# A minibinder against a TlpA family disulfide reductase

## The binder's sheet and the target's loops

Our starting design was a 77-residue minibinder that laid a small sheet against the surface loops of its target, a TlpA family protein disulfide reductase from Brevibacillus. Every structure and effect described here was computed with a structural model, so take them as likely predictions that no experiment has checked.

The target sequence: MKKLLLAVLVLAGSGIAVWEKPQPSAPVVADVQKPEVGFVAPHFTLTGLDNQTYKVEGKRDKPLLLNFWASWCGPCRMEAPDLQKIYEKYGGQIDMYGVNVTSSDSPEAAQAFVQSYKLTFPIPMDVSGSVANRYLVQAFPTTYLIDAQGIVRKKIIGMIDAKTLELELRQLQKEEK

The starting binder: DERRYVSAFQSPPRQIDGRLYAVEAYLDEDGDVEAIVYVIDKDEFGRPRRLRRVRGLDPELREFVREAIERFRRIVQ

Here is the predicted structure of the unmutated complex.
């Protein structure tokens, strides 16, 4: 039961392969919120480690990179320096939220992680886990690229290096024009 | 880079017999997958820590590891 999962099981009716991408992915008029490419990114409001409020609520001035992480996550630690490097280079052109899934972590551990890796981008705290749940986060880290219209343009599961992420961000910015 | 991993993730934690476990999966550039299971515990200050690699997996942990590896392989393919 493999890449056909979606497939899989797919056994799925009309013999459609598991990769579902060629179908129209444009958002529907009803402003449907889903954590999937082509849909409105699910809305949320969270308090950050700095006690400031961070929101996703549709249109924004700059594209957004959302990264879901936990302090005990080894791949998240391996990725953190690359995220910081990208933020230092692109932070004037994109927003970056490092959403800590605090429901399975703690504010103290999240703060220690941020200090240890000298992260300077916002760290919203998902204390209840409801945001990670709405984004269907099934692995850490998981990264979403959201354009200025609030539409999910990319979902990346697992760690990603700075070079690859930079290419994705450049592509995102070109598509915004 | 001492380890040339092209992808890695951690599965959502799962509670098994009262303890919380997680699996980290790593894909190297040769296409080989390595998985490490560990206990998520908290120190006296409430900070989560990765205590150790768990050895001698019982059947339920083996199945959890197998499931995590299968999920990871689907994601990276």
């Amino acid at each position: 039961m493999k890449k056909l999962l979606l497939a899989v099981l797919v056994l799925a009716g009309s013999g459609i392969a598991v990769w579902e991408k060629p179908q129209p992915s444009a958002p529907v008029v009803a402003d449907v919120q889903k954590p999937e490419v082509g849909f409105v990114a699910p809305h949320f409001t969270l308090t950050g480690l700095d006690n400031q409020t961070y929101k996703v609520e549709g249109k924004r001035d700059k594209p957004l990179l959302l990264n879901f992480w936990a302090s005990w996550c080894g791949p998240c630690r391996m990725e953190a320096p690359d995220l910081q490097k990208i933020y230092e280079k692109y932070g004037g052109q994109i927003d970056m939220y490092g959403v800590n899934v605090t429901s399975s972590d703690s504010p103290e551990a999240a703060q220690a992680f941020v200090q240890s890796y000298k992260l300077t981008f916002p760290i919203p705290m998902d204390v209840s886990g409801s945001v990670a749940n709405r984004y269907l986060v099934q692995a850490f880290p998981t990264t979403y690229l959201i354009d200025a219209q609030g539409i999910v343009r990319k979902k990346i599961i697992g760690m990603i290096d700075a070079k690859t992420l930079e290419l994705e961000l450049r592509q995102l910015q070109k598509e915004e024009k | 880079d001492e380890r040339r991993y092209v992808s890695a993730f951690q599965s959502p934690p799962r509670q098994i017999d009262g303890r919380l476990y997680a699996v980290e999966a790593y894909l190297d550039e040769d296409g080989d997958v390595e998985a490490i299971v560990y206990v998520i515990d908290k120190d006296e200050f409430g900070r989560p820590r990765r205590l150790r690699r768990v050895r001698g997996l019982d059947p339920e942990l083996r199945e959890f590891v197998r499931e995590a590896i299968e999920r990871f392989r689907r994601i990276v393919q």

The binder's first strand made backbone hydrogen bonds from Ala8 to target Met159 and from Gln10 to target Phe140. Binder Gln10, Pro13, Ile40 and Pro48 gathered around the target's Trp72, while binder Ala8, Glu24 and Tyr26 met its Pro75. From the binder's helix, Ile75 rested against target Ile157.

Each mutant was built on the best design so far, the current lead, and compared with it. We begin with Lys42Pro, in a binder loop, which was predicted to be tolerated. Neither residue made a lasting contact with the target. The pose shifted, bringing binder Phe45 onto target Ser104 and Asp105 and taking binder Tyr26 off Pro75, with no net benefit. The starting design remained the current lead.

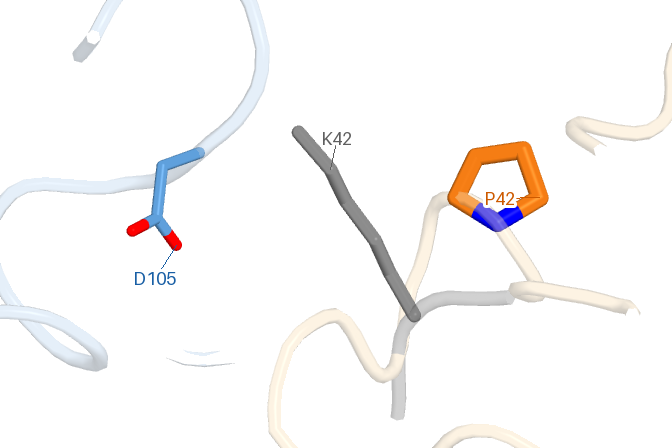
Lys42Pro is shown with target Asp105, with the old side chain in gray, the new one in orange and the target in blue. The close-ups each come from a single predicted structure, whose polar contacts are dashed; a bond that most other predictions lack is treated as absent in the text.

Glu24Thr, in the binder's third strand, left predicted affinity about the same. Threonine still touched target Pro75 but lost glutamate's hydrogen bond to the backbone of Gly74. As the binder moved, its Gln10 picked up that bond and a contact with Pro75, its Phe9 reached target Gly158, and its Tyr26 left target Pro75 and Met78. The gains may have offset the losses.

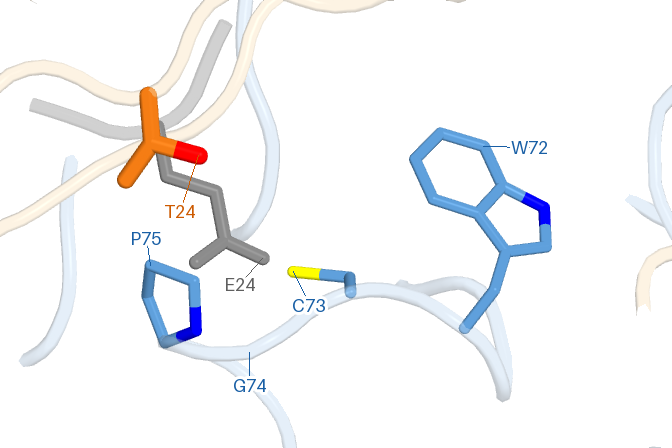
Glu24Thr appears beside target Trp72, Cys73, Gly74 and Pro75.

With Arg74Ile, in the binder's helix, predicted binding was essentially unchanged. Neither side chain engaged the target steadily, so the added hydrophobic surface apparently had nothing to cover.

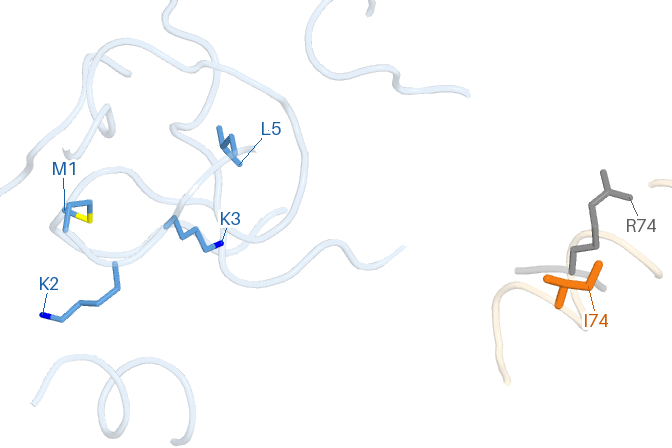
Arg74Ile is drawn with target Met1, Lys2, Lys3 and Leu5.

The loop swap Arg50Glu was predicted to be neutral. Binder Arg50 had been close to target Arg77, positive beside positive. You might expect a charge reversal to help, but the glutamate found no stable partner, and the original repulsion may have cost little.

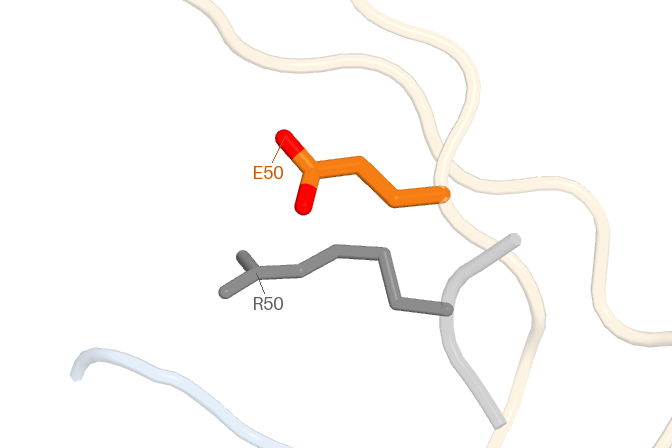
Arg50Glu is shown with the old binder laid onto the new pose and no target residue near enough to draw.

Pro13Asn, just beyond the first strand, made no appreciable difference to predicted affinity. Asparagine lay against target Trp72 as proline had, which suggests that this contact did not require the proline ring.

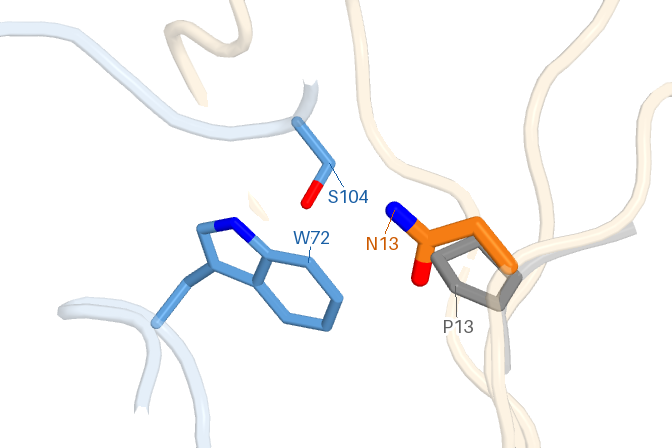
Pro13Asn appears with target Trp72 and Ser104.

## Around the target's Pro75, and along the binder's helix

Still on the starting design, the next mutant combined Ala8Asp, Gln10Phe, Glu24Gln and Tyr26His, and it was predicted to bind more weakly. The original residues had covered the target's Trp72, Cys73, Pro75, Met78 and Met159. The mutant could not be placed reliably, so its contacts are unknown. A charged aspartate between proline and methionine is a plausible problem, but any of the swaps could have contributed.

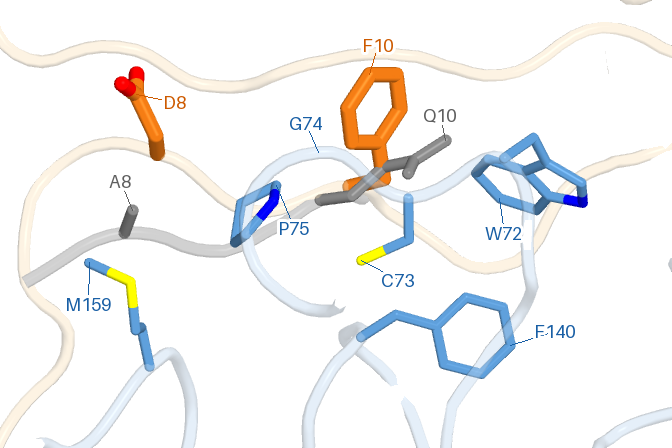
Gln10Phe and Ala8Asp are shown among target Trp72, Cys73, Gly74, Pro75, Phe140 and Met159.

Ala8Phe, on its own, was predicted to destabilize the complex. Alanine had fitted against target Pro75 and Met159 while its backbone bonded to Met159, and with phenylalanine no dependable pose emerged. Backbone pairing holds two chains close together, so a reasonable inference is that there was room for a methyl group and too little for a ring.

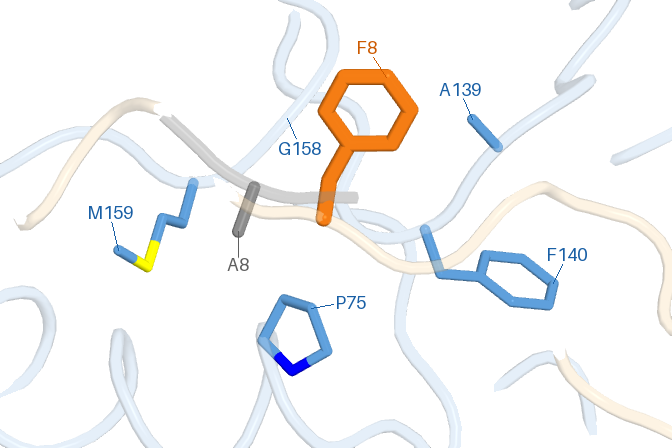
Ala8Phe is laid onto the earlier pose, with target Pro75, Ala139, Phe140, Gly158 and Met159.

In the helix, Arg71Lys was predicted to be tolerated. Arginine had no persistent contact, and lysine only grazed target Gln138. The swap preserved the charge and added little to the interface.

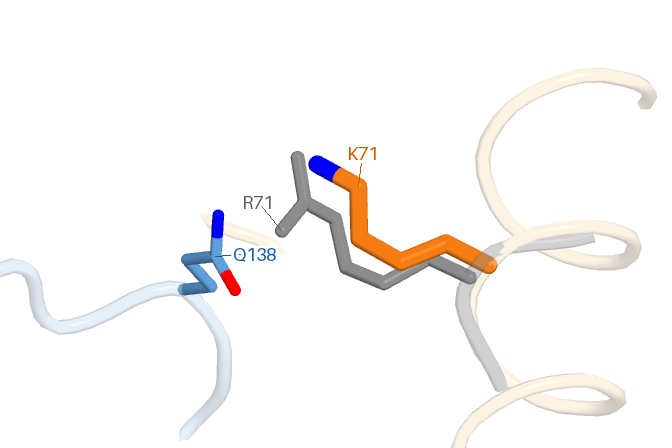
Arg71Lys appears near target Gln138, with the old binder laid onto the new pose.

Next door, Glu70Gln left predicted binding where it was. Neither residue held on to the target, which may be why removing the negative charge mattered so little.

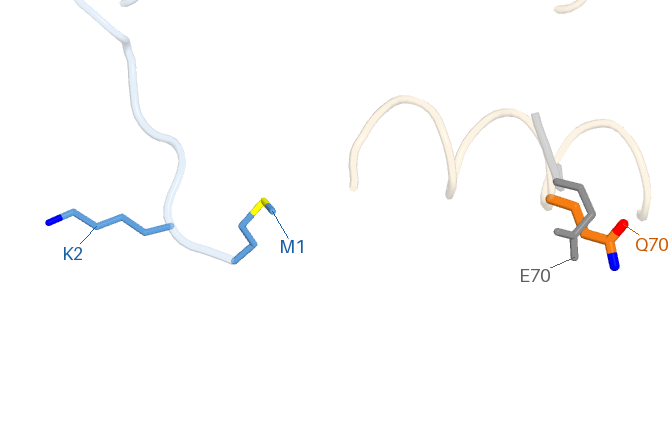
Glu70Gln is drawn with target Met1 and Lys2.

When Ser7Phe, Gln10Leu, Pro48Ile and Arg50Glu came together, predicted affinity stayed about level. Binder Phe7 lay against target Gly158, where serine had only brushed Met159. Binder Leu10 kept the contacts with Trp72 and Cys73 and the backbone bond to Phe140, and also leaned on Phe140. Meanwhile, binder Ile48 kept Trp72 but lost Asp105, Glu50 found no partner, and Tyr26 slipped off target Pro75. At least in this company, position 10 did not need glutamine's amide.

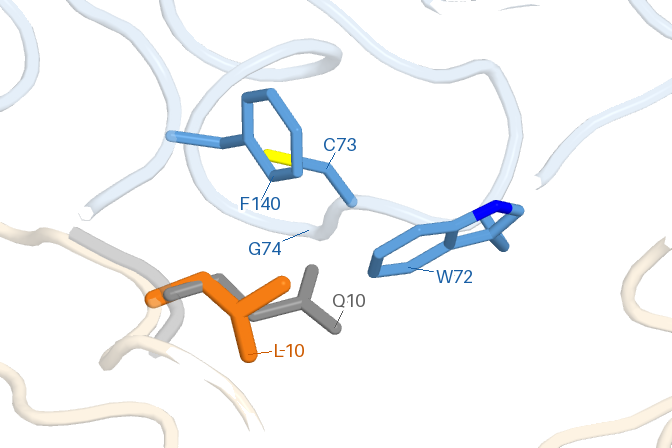
Gln10Leu is shown with target Trp72, Cys73, Gly74 and Phe140.

The combination of Ala8Tyr, Gly46His, Arg47Thr and Pro48Trp was predicted to be damaging. In the binder's loop, Gly46 had been free of the target, Arg47 had skimmed target Ser106 and Glu108, and Pro48 had rested on Trp72 and Asp105. The new arrangement was too uncertain to read. A ring at position 8 echoed Ala8Phe and fits the crowding explanation, although the loop swaps may share the blame.

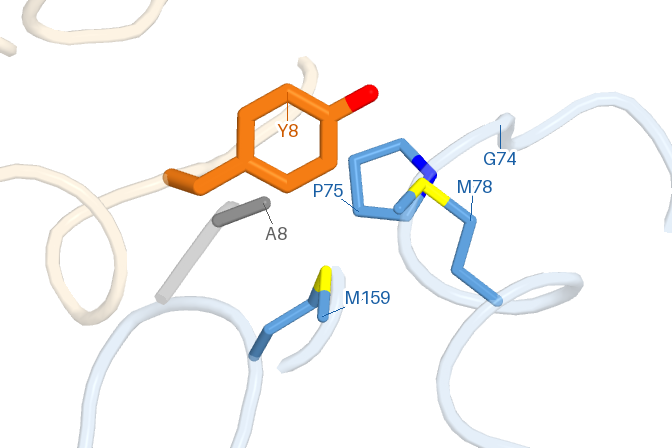
Ala8Tyr appears with target Gly74, Pro75, Met78 and Met159.

Back on the helix, Glu70Lys had no clear effect on predicted binding. Lysine made no sustained contact either. Negative, neutral and positive side chains had now fared alike here, as you would expect of a position outside the interface.

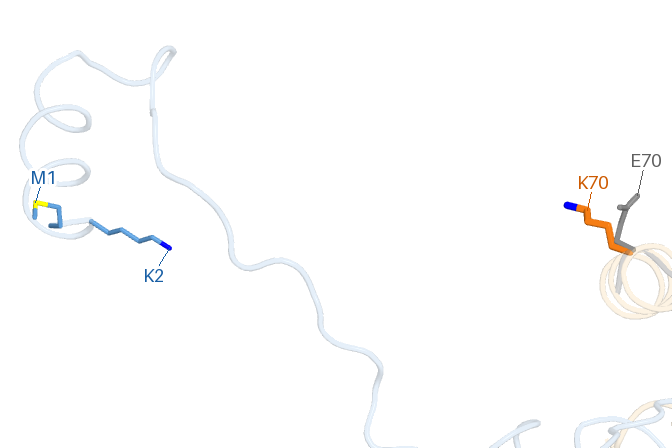
Glu70Lys is drawn with target Met1 and Lys2.

With Glu24Tyr, Tyr38Phe, Arg47Leu and Ile75Val, predicted affinity decreased. Binder Glu24 had bonded to target Gly74 and touched Pro75, and binder Ile75 had met target Ile157, whereas Tyr38 and Arg47 had little or no contact. There was no trustworthy pose for the mutant. Since threonine had been tolerated at position 24, losing glutamate seems an insufficient explanation. Tyrosine's bulk or valine's shorter reach might matter, but neither was tested alone.

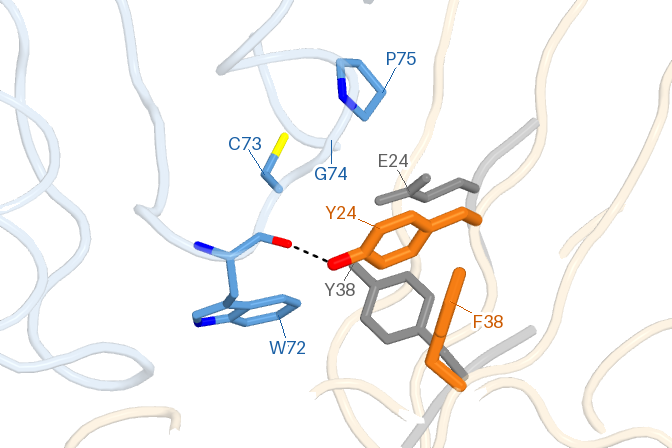
Glu24Tyr and Tyr38Phe are shown with target Trp72, Cys73, Gly74 and Pro75.

## The binder's loops and the edge of its sheet

Arg49Glu, in a binder loop, was predicted to bind more tightly than the starting design and became the current lead. Neither arginine nor glutamate had a steady partner on the target. The pose shifted, however, and binder Gln10 gained a hydrogen bond to the backbone of target Trp72. Reversing a charge in this arginine-rich loop may have changed how the binder settled, but the contacts do not establish why, and the same reversal at position 50 had been neutral.

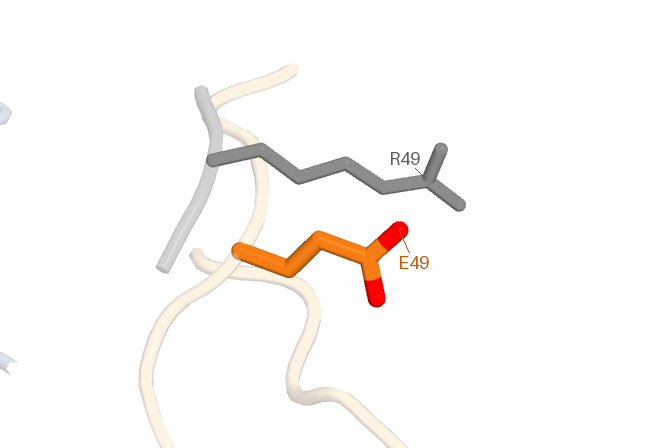
Arg49Glu is shown with the old binder laid onto the new pose and no target residue within drawing distance.

With Glu49 carried forward, the next mutant added Tyr5Lys, Gln10Ile, Pro48Arg and Ile75Tyr, and predicted binding was much weaker. All of these positions had touched the target: binder Tyr5 at Met78, Gln10 at Trp72, Cys73 and Phe140, Pro48 at Trp72 and Ser104, and Ile75 at Ile157. No convincing placement remained. Putting charges at packing positions while reshaping other contacts may have disturbed too much at once, and the current lead was retained.

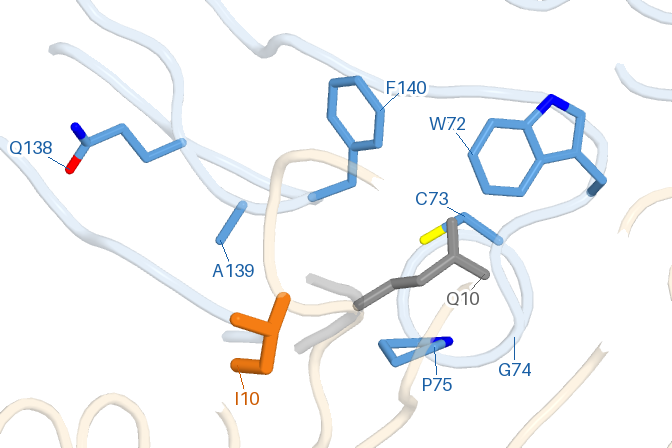
Gln10Ile is laid onto the earlier pose, among target residues including Trp72, Cys73, Pro75 and Phe140.

Then came Arg4Asn, Ser11Thr, Pro12Ala and Lys42Pro, and predicted affinity increased, so all four joined Glu49 in the current lead. Binder Ala12 kept proline's contact with target Gln138 and added a backbone hydrogen bond to it. Binder Thr11 lightly touched target Trp72, Gln138, Ala139 and Phe140, while positions 4 and 42 stayed unengaged. In the shifted pose, binder Tyr5 met target Thr164, Val6 met Gly158, and Gln10 met Pro75. In exchange, binder Ala8 stopped packing against Met159, and the hydrogen bonds from Gln10 to Trp72 and from Glu24 to Gly74 disappeared.

Proline has no backbone NH to donate, so alanine may have let the strand's pairing extend farther. That is an attractive explanation, but Pro12Ala was never isolated, and the credit belongs to the group.

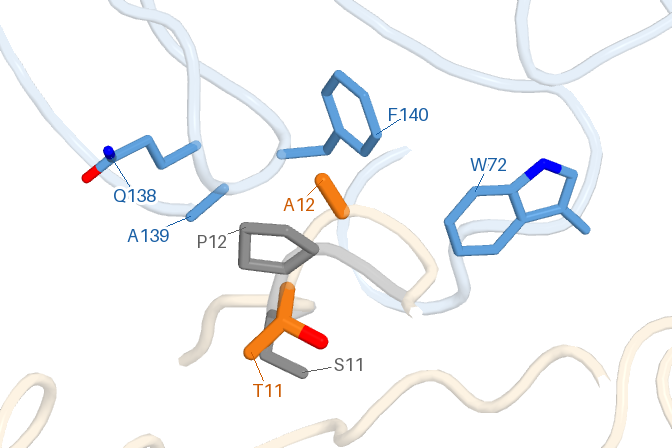
Pro12Ala and Ser11Thr appear with target Trp72, Gln138, Ala139 and Phe140.

On that background, Ser7Gly was predicted to destabilize the complex and was not kept. In the current lead, binder Ser7 made a backbone hydrogen bond with target Met159, which glycine scarcely reached. Binder Ala8 regained its packing against Met159, but Val6 lost target Gly158, Ala12 lost its packing against Gln138, and a hydrogen bond from binder Arg71 to Gln138 vanished. How could removing a side chain break a backbone bond? Glycine is flexible and generally a poor strand former, so it may have loosened the whole edge.

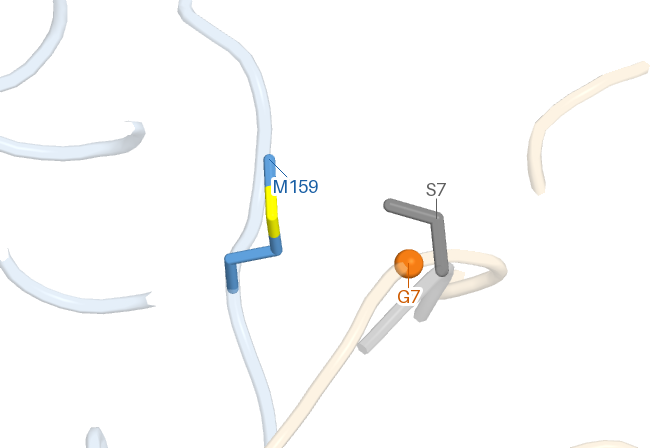
Ser7Gly is shown beside target Met159.

With Ala22Ser, in the binder's third strand, predicted binding was much stronger, and this mutant became the current lead. Both alanine and serine sat against target Trp72. The added hydroxyl could have subtly altered the local fit, but no new hydrogen bond to the target appeared, and the contacts do not explain so large a gain.

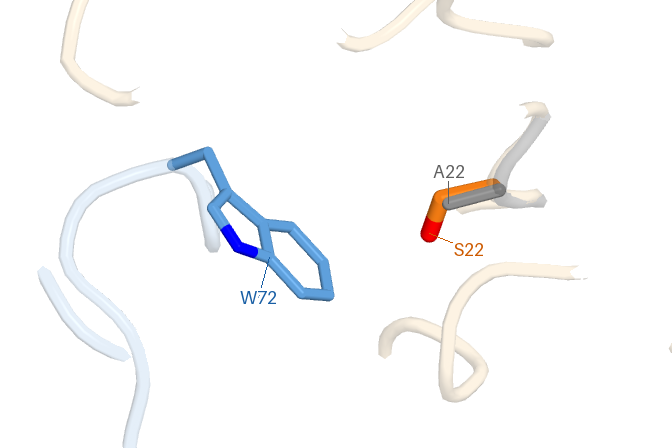
Ala22Ser is shown beside target Trp72.

## The interface as a whole

That mutant was the best design overall, predicted to bind far more tightly than the start. It carried Arg4Asn, Ser11Thr, Pro12Ala, Ala22Ser, Lys42Pro and Arg49Glu.

The final sequence: DERNYVSAFQTAPRQIDGRLYSVEAYLDEDGDVEAIVYVIDPDEFGRPERLRRVRGLDPELREFVREAIERFRRIVQ

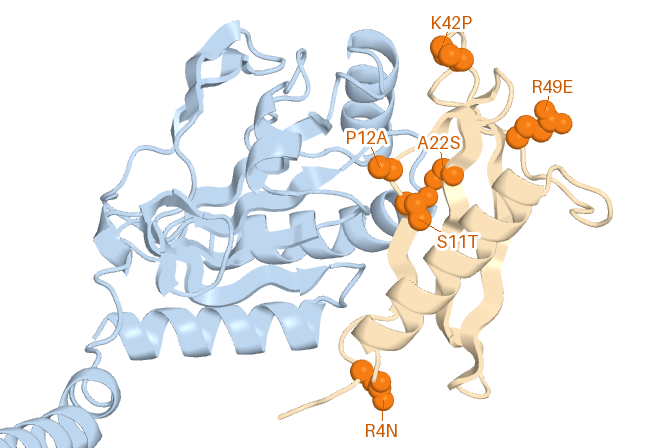
The final complex is shown with the target in pale blue, the binder in pale orange and the side chains that differ from the start as orange spheres.

So what did this target want? The predictions favored a binder strand paired with the target's backbone: Ser7 and Ala8 with Met159, Gln10 with Phe140, and Ala12, just past the strand, with Gln138. They favored serine over glycine at position 7 and a small side chain at position 8. Position 10 accepted glutamine or, alongside other swaps, leucine, and alanine at position 12 was favored as part of a group.

Around that strand, the best model enclosed target Trp72 with binder Gln10, Pro13, Ser22, Ile40, Phe45 and Pro48, a largely nonpolar set in which the small, polar serine was strongly preferred to alanine. Binder Ala8, Gln10 and Glu24 covered target Pro75. Hydrophobic and aromatic side chains completed the surface, with binder Val6 and Ile75 on target Ile157, Phe9 on Ala139, and Tyr5 on Thr164.

Away from direct contact, the predictions favored glutamate over arginine at binder position 49 and were indifferent to the swaps tried at 50, 70, 71 and 74. They argued against an aromatic ring at position 8, glycine at position 7 and, less specifically, bringing charge and bulk into several packing positions at once.